Editing a minibinder against a bacterial JAB domain-containing protein

The target is a JAB domain-containing protein from bacteria.

Target sequence: MAVKSVVLNRTLAQQFVNEVKAQYPKKAFGFFLSNERSGAPTEYIIMKEDQKDNMMDKFYDYGNYYLDHKDAGFLTSPEETVRVEKYIRNSHLHKVGVFHSHQRHPAILAKVDVDLHPSPEVWHLLISLRTVEYPQIRIFSVDSAKRVGEVDIQYTS

Starting binder sequence: MTEREYQMRDLAHEILIQFVVFKDTLPPKEAKAELRKYVAALAKGHGATDKEMADVMKSLPPDVPQDLYGN

The two are predicted to dock like this:
């Protein structure tokens, strides 16, 4: 039985954190990508929000914590989704992780995040901006039975 | 799995996410209409065949309507 961990290049991690902080207070969501299906991420994509969709504004107005967390993964137009999927395919990259940010909550997966997690081979990174100056990053695994584990992060330089 | 199979699984997952969003934010008839538009746009963008989309729809949880694609 192997312990699951993620190797995360320190420069890449710092770029990611800086980019997420730079768009605060907007939520961030997207993917970590690798040349290998189980490899260390080599890049990330922060998904572009489609600001002309009035339904997303209504969803934000509900104040439901679970809905706010689902919004991080739902703010993508089909055109943006297709564009990103084509980029990943054409670049011969693989999704190794998904991520989203919390503005006011700690880096803990909510039930809805677990329920909507894409697949067991993809890990889930949370970045909490509850203290924007010191973001908290945690990575989780979600297995096929929706059981959550915490994944160790091994930073490299 | 083949690369195309991974793509279709990702497409199915995006449909599931959007189903949850639209169900929670719109009246049922309007939610279904918007979701059908979304699914059509995804299928077109991926160049998905009708056979592939049939398989995608079958892969979704039972509470997702099976008639979101086609017509």
């Amino acid at each position: 039985m192997a312990v699951k961990s993620v190797v995360l290049n320190r420069t890449l991690a710092q770029q990611f954190v800086n980019e997420v902080k730079a768009q605060y207070p907007k939520k961030a969501f997207g993917f970590f990508l690798s040349n290998e299906r189980s490899g260390a991420p080599t890049e990330y994509i922060i998904m572009k929000e489609d600001q002309k969709d009035n339904m997303m504004d209504k969803f934000y107005d509900y104040g439901n914590y679970y809905l706010d967390h689902k919004d991080a993964g739902f703010l993508t137009s089909p055109e943006e989704t297709v564009r990103v999927e084509k980029y990943i395919r054409n670049s011969h990259l693989h999704k190794v992780g998904v991520f989203h940010s919390h503005q006011r909550h700690p880096a803990i997966l909510a039930k809805v995040d677990v329920d909507l997690h894409p697949s067991p081979e993809v890990w889930h990174l949370l970045i909490s901006l509850r203290t924007v100056e010191y973001p908290q990053i945690r990575i989780f695994s979600v297995d096929s039975a929706k059981r959550v584990g915490e994944v160790d992060i091994q930073y490299t330089s | 799995m083949t690369e195309r199979e991974y793509q279709m699984r990702d497409l199915a997952h995006e449909i599931l996410i959007q189903f949850v969003v639209f169900k929670d934010t719109l009246p049922p008839k309007e939610a279904k209409a918007e979701l059908r538009k979304y699914v059509a746009a995804l299928a077109k963008g991926h160049g998905a065949t009708d056979k592939e989309m049939a398989d995608v729809m079958k892969s979704l949880p039972p509470d997702v309507p099976q008639d979101l694609y086609g017509n």

All structures and binding outcomes here are predicted by computation, not measured.

Problem: The starting binder is the first template, meaning the best design so far. In its first helix, Val21 rests against target Phe74, while Asp24 has no steady partner. Is the mutant with Val21Leu and Asp24Thr predicted to bind more tightly or more loosely?

Solution: Far more loosely, by prediction, so the template stays. The mutant cannot be placed on the target with confidence, which leaves no contacts to explain the loss and no way to blame either edit alone.

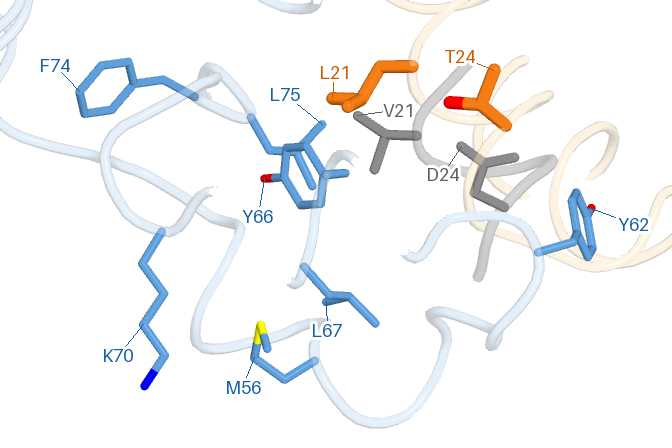
Val21Leu and Asp24Thr, with old side chains in gray, new ones in orange, and target residues including Phe74 and Leu75 in blue. The close-ups each come from a single predicted structure, whose polar contacts are dashed; some don't hold up in repeat predictions, and the text doesn't count them.

Problem: His46, in the binder's second helix, lies against target Glu85. If His46Phe is the only change, does predicted binding remain the same?

Solution: No, predicted binding increases greatly, and this mutant becomes the template. Phe46 touches target Val82 as well as Glu85, while binder Thr25 and Tyr38 gain contacts with target Tyr66 and Thr76, respectively. A nonpolar ring probably suits this face of the target helix better than a polar imidazole does.

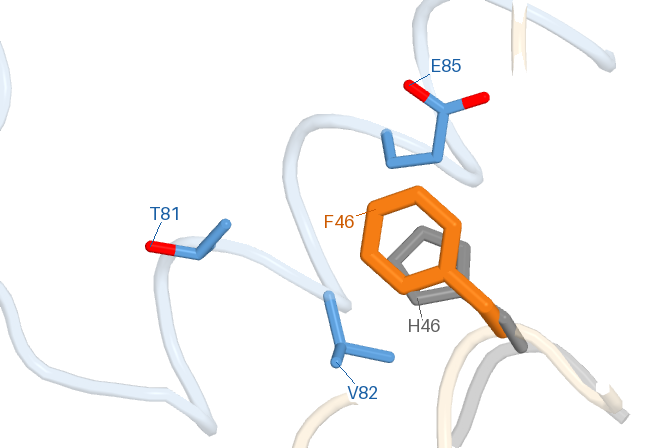
His46Phe beside target Thr81, Val82 and Glu85.

Problem: His13, in the binder's first helix, hydrogen-bonds to the backbone of target Leu116 and leans on target Pro118. Is His13Phe likely to harm binding?

Solution: Yes, the predicted harm is large, and the edit is dropped. Phe13 still meets Pro118, but its side chain cannot form the hydrogen bond. Binder Glu14 also loses a hydrogen bond to target Thr76, and the contacts just gained by Thr25 and Tyr38 disappear. The site seems to need a ring that can also bond to the target backbone.

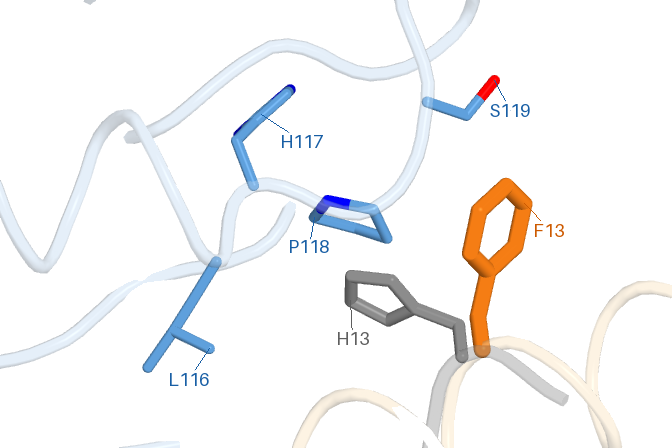
His13Phe beside target Leu116, His117, Pro118 and Ser119.

Problem: Phe22, in the template's first helix, touches target Leu75. Is Phe22Tyr expected to tighten or loosen binding?

Solution: Neither; predicted binding is about the same, and the template stands. Tyr22 keeps the Leu75 contact, suggesting that the added hydroxyl is tolerated. Elsewhere, binder Tyr38 gains a hydrogen bond to target Thr81, while binder Gln18 loses one to the backbone of target Thr76.

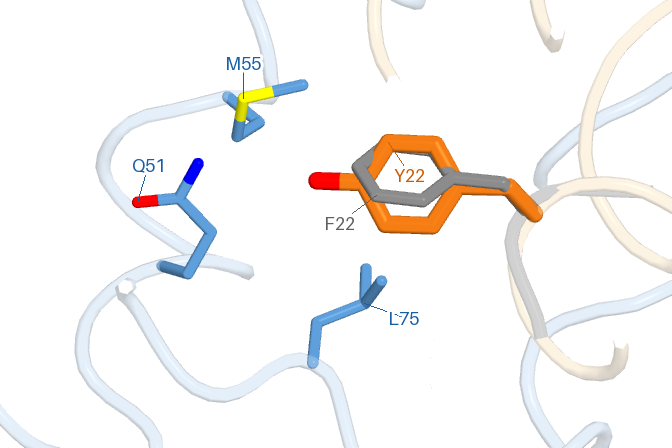
Phe22Tyr with target Gln51, Met55 and Leu75.

Problem: In the binder's first helix, Tyr6 lies against target Arg37, and His13 engages target Leu116 and Pro118. With Tyr6Arg and His13Tyr together, does predicted binding hold steady?

Solution: No, it is predicted to fall sharply, and neither edit is kept. Arg6 forms a salt bridge with target Glu121 but brings its positive charge against that of Arg37. Tyr13 touches Pro118 without bonding to the Leu116 backbone. That echoes Phe13, although charge repulsion could also contribute.

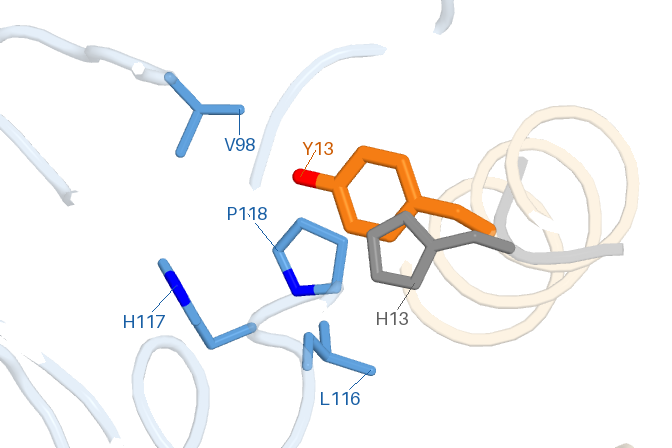
His13Tyr with target Val98, Leu116, His117 and Pro118.

Problem: Leu26, in the loop after the binder's first helix, touches target Met55 and Phe59, and its backbone hydrogen-bonds to target Tyr65. Is Leu26Arg likely to be harmful?

Solution: No, it is predicted to be neutral, and the template is unchanged. Arg26 keeps the backbone bond, meets target Tyr62 and forms a salt bridge with target Asp53, but sits near the positive target Lys58. Binder Glu14 and Gln18 lose hydrogen bonds to target Thr76. The gains and losses may cancel.

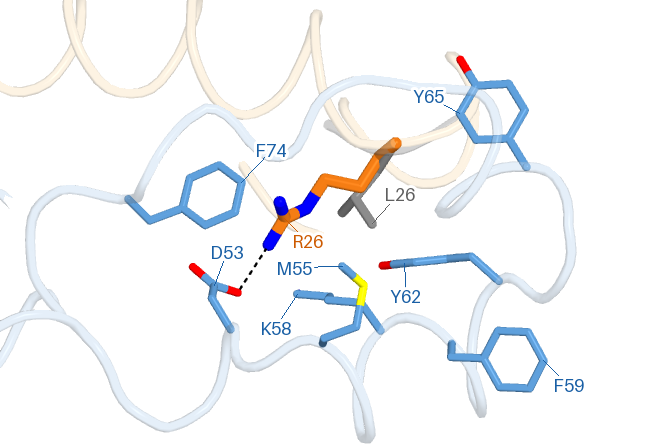
Leu26Arg among target Asp53, Met55, Lys58, Phe59, Tyr62 and Tyr65.

Problem: Ala41, in the binder's second helix, sits against target Pro78. Is the Ala41Ile mutant modelled as a tighter or a looser binder than the template?

Solution: Tighter, in the prediction, and it becomes the new template. Ile41 still sits on Pro78. Binder Gln7 now reaches target Arg89, while binder Phe46 leaves target Val82. The larger hydrocarbon side chain probably covers the proline ring more fully than a methyl group can.

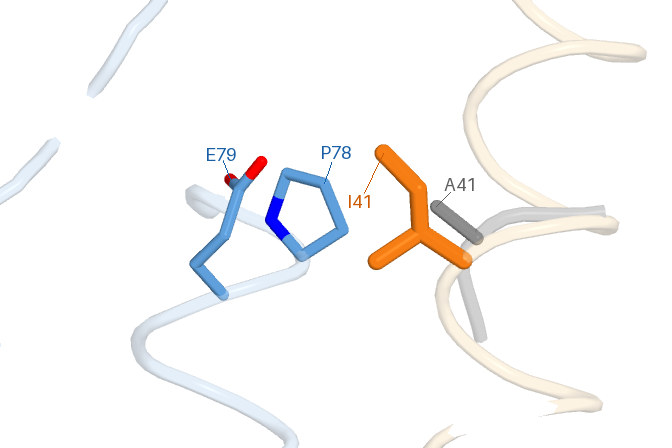
Ala41Ile beside target Pro78 and Glu79.

Problem: Binder Asp24, in the first helix, now touches target His69 and Ala72. Binder Tyr38, in the second, lies along target Leu75 through Pro78 and hydrogen-bonds to Thr76. Do Asp24Asn and Tyr38His together leave predicted binding as it is?

Solution: Yes, predicted binding is about the same, so the template stays. Asn24 retains only Ala72 and His38 only Pro78, while binder Glu34 picks up target Met55. The tyrosine's hydrogen bonds may be dispensable, though the paired edits could mask each other.

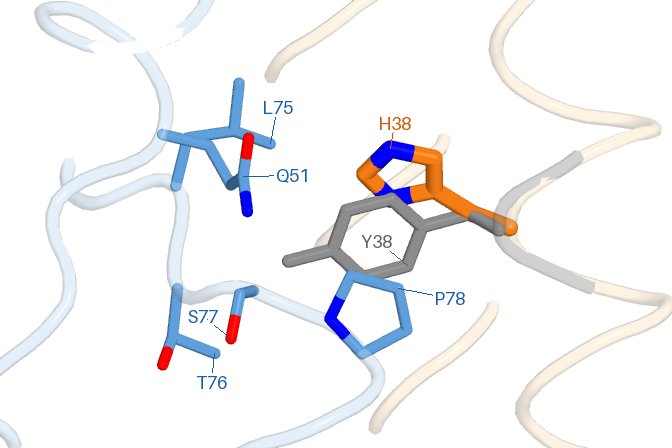
Tyr38His with target Gln51 and Leu75 through Pro78.

Problem: Tyr6, in the binder's first helix, rests on target Arg37. Is Tyr6Thr likely to hurt binding?

Solution: Yes, binding is predicted to weaken, and Tyr6 is retained. Thr6 has no stable contact with the target, and binder Tyr38 no longer lies against target Thr76 and Ser77. New contacts elsewhere do not compensate. Threonine is probably too short to replace an aromatic ring lying against arginine.

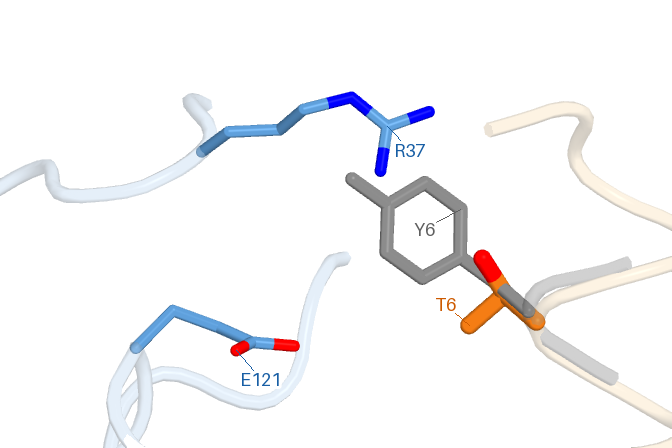
Tyr6Thr with target Arg37 and Glu121.

Problem: Ile41, in the binder's second helix, contacts target Pro78. Does Ile41Asn make predicted binding tighter or looser?

Solution: Much looser, as computed, so Ile41 stays. Asn41 still touches Pro78, and binder Phe46 even regains target Val82, so the contacts alone do not explain the drop. A likely cause is that a polar amide gives up water to sit on a proline ring that offers no hydrogen bond in return.

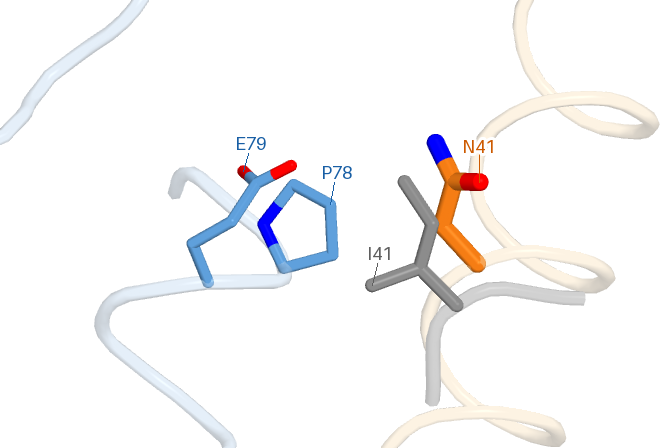
Ile41Asn beside target Pro78 and Glu79.

Problem: Gln18, in the binder's first helix, touches target Leu75 and hydrogen-bonds to the backbone and side chain of target Thr76. Glu34, in its second helix, forms a salt bridge with target Lys58. If Gln18Arg and Glu34Lys are the only differences, is predicted binding unchanged?

Solution: No, it is predicted to increase, and both edits enter the template. Arg18 keeps Leu75 and the Thr76 backbone bond, and now bonds to target Thr81. Lys34 gives up the salt bridge and only grazes target Met55. Binder Arg9, His13 and Phe46 gain contacts with target Ser119, Leu116 and Thr81, respectively, while binder Thr25 and Tyr38 lose some. The benefit may come from this wider resettling, and neither edit can take sole credit.

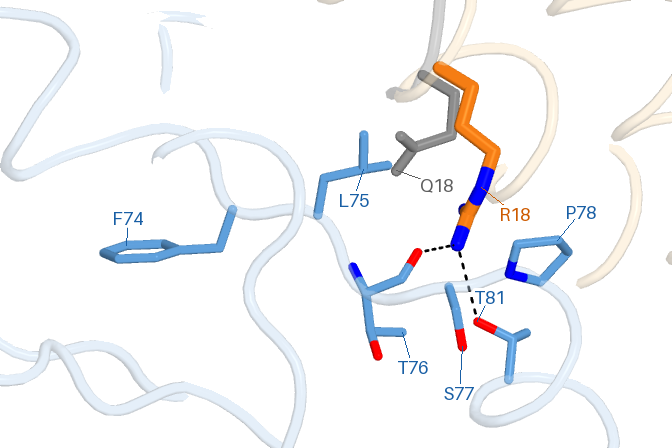
Gln18Arg with target Phe74 through Pro78, and Thr81.

Problem: In the binder's first helix, Glu3 forms a salt bridge with target Arg37, while His13 touches target Leu116 and Pro118 and bonds to the Leu116 backbone. Are Glu3Arg and His13Trp together likely to be harmful?

Solution: Yes, weaker binding is predicted, and both are discarded. Arg3 trades the salt bridge for contact with target His92 and hydrogen bonds to target His94 and the Leu93 backbone. Trp13, which has a ring NH as histidine does, keeps the Leu116 bond and touches target Phe31 and Pro118. The lost charge pair, the bulkier ring or both could be responsible.

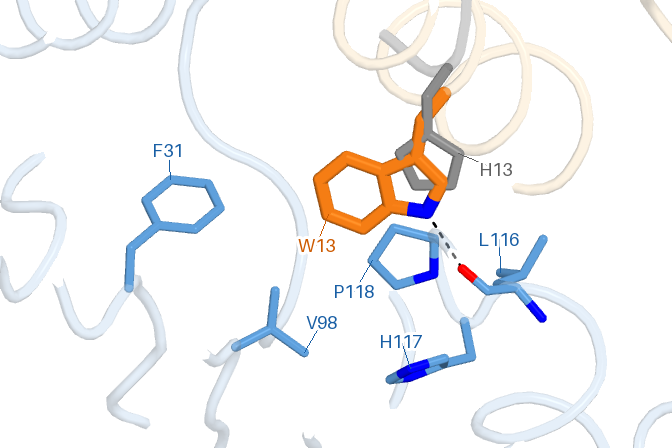
His13Trp with target Phe31, Val98, Leu116 and Pro118.

Problem: Arg18, in the binder's first helix, touches target Leu75 and hydrogen-bonds to target Thr81 and the Thr76 backbone. Is the Arg18Tyr mutant expected to hold the target more tightly or more loosely?

Solution: Neither; it is expected to bind about as well, and Arg18 remains. Tyr18 preserves those interactions, lies against Thr76 and adds a bond to the backbone of target Ser77. Extra hydrogen bonds here may be worth little more than the bonds to water they replace.

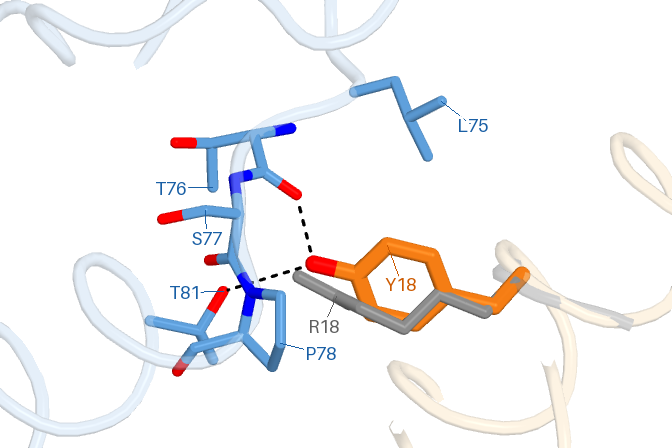
Arg18Tyr with target Leu75 through Pro78, and Thr81.

Problem: Arg18Ala shortens the same binder side chain, which reaches target Leu75, Thr76 and Thr81, to a methyl group. Does predicted binding remain the same?

Solution: Yes, the prediction is about level, and the template is kept. Ala18 touches only Leu75, while binder Ile17, Thr25 and Pro27 gain contacts with target Leu75, Lys52 and Tyr62, respectively. The arginine's hydrogen bonds thus seem unnecessary, a further reason not to credit Gln18Arg alone for the earlier gain.

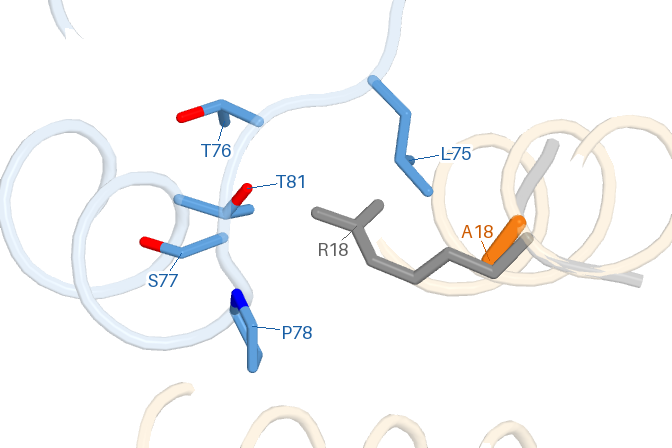
Arg18Ala with target Leu75 through Pro78, and Thr81.

Problem: Tyr6, in the template's first helix, still lies against target Arg37. Is Tyr6Gln likely to impair binding?

Solution: Yes, modelled binding is weaker, and the edit is set aside. Gln6 finds no steady partner, and nearby binder Arg9 loses its hydrogen bond to target Ser119 and its salt bridge with target Glu121. Glutamine is longer than threonine yet also falls short, which points to the flat aromatic ring as the useful feature.

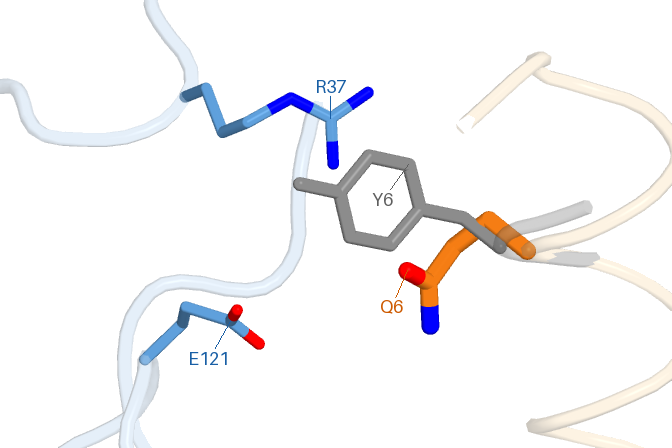
Tyr6Gln with target Arg37 and Glu121.

Problem: Glu14, in the binder's first helix, rests against target Thr81. Does Glu14Gln tighten or loosen predicted binding?

Solution: Neither; computed binding is about equal, and the template stays. Gln14 touches Thr81 just as glutamate does, so the negative charge appears unimportant for this contact.

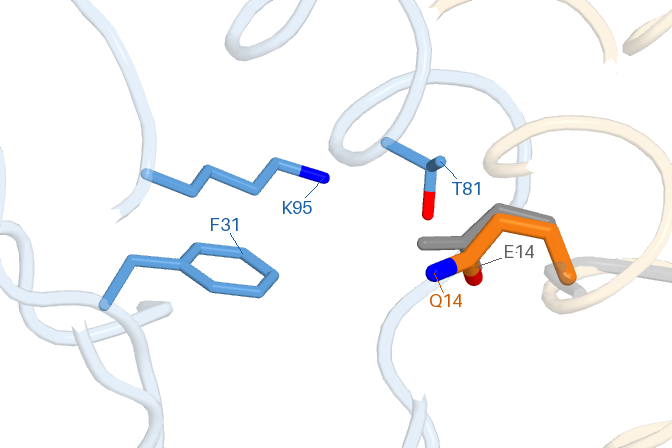
Glu14Gln with target Phe31, Thr81 and Lys95.

The best design overall carries His46Phe, Ala41Ile, Gln18Arg and Glu34Lys. It is predicted to bind far better than the starting binder, and its interface is modelled with confidence.

Final binder sequence: MTEREYQMRDLAHEILIRFVVFKDTLPPKEAKAKLRKYVAILAKGFGATDKEMADVMKSLPPDVPQDLYGN

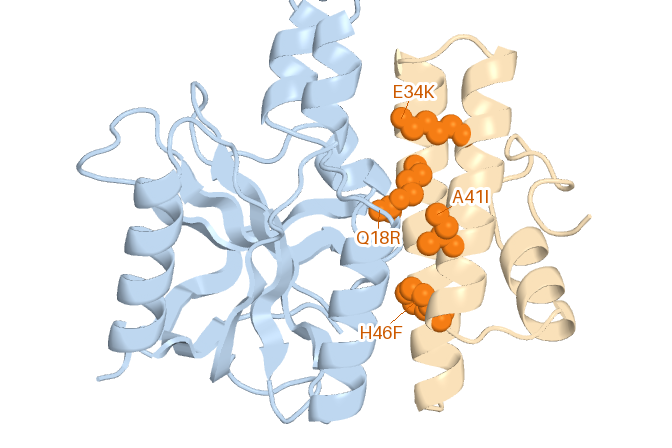
The whole final complex, with the target in pale blue, the binder in pale orange and the side chains that differ from the start as orange spheres.

The predictions favor sizeable nonpolar side chains on the binder's second helix: isoleucine at position 41 against target Pro78, and phenylalanine at 46 against target Thr81 and Glu85. On the first helix, they favor tyrosine at 6 against target Arg37, and histidine at 13, a compact ring that can hydrogen-bond to the backbone of target Leu116. Salt bridges from binder Glu3, Arg9 and Asp10 to target Arg37, Glu121 and Lys95 accompany these contacts, though none is tested alone.

Binder Arg18 and Lys34 are favored as a pair, yet position 18 also accepts tyrosine or alanine. Glutamine at 14, tyrosine at 22 and arginine at 26 make little predicted difference. The predictions argue against polar asparagine at 41, against threonine or glutamine in place of the ring at 6, against combining Val21Leu with Asp24Thr, and against rings at 13 that give up the bond to the target backbone.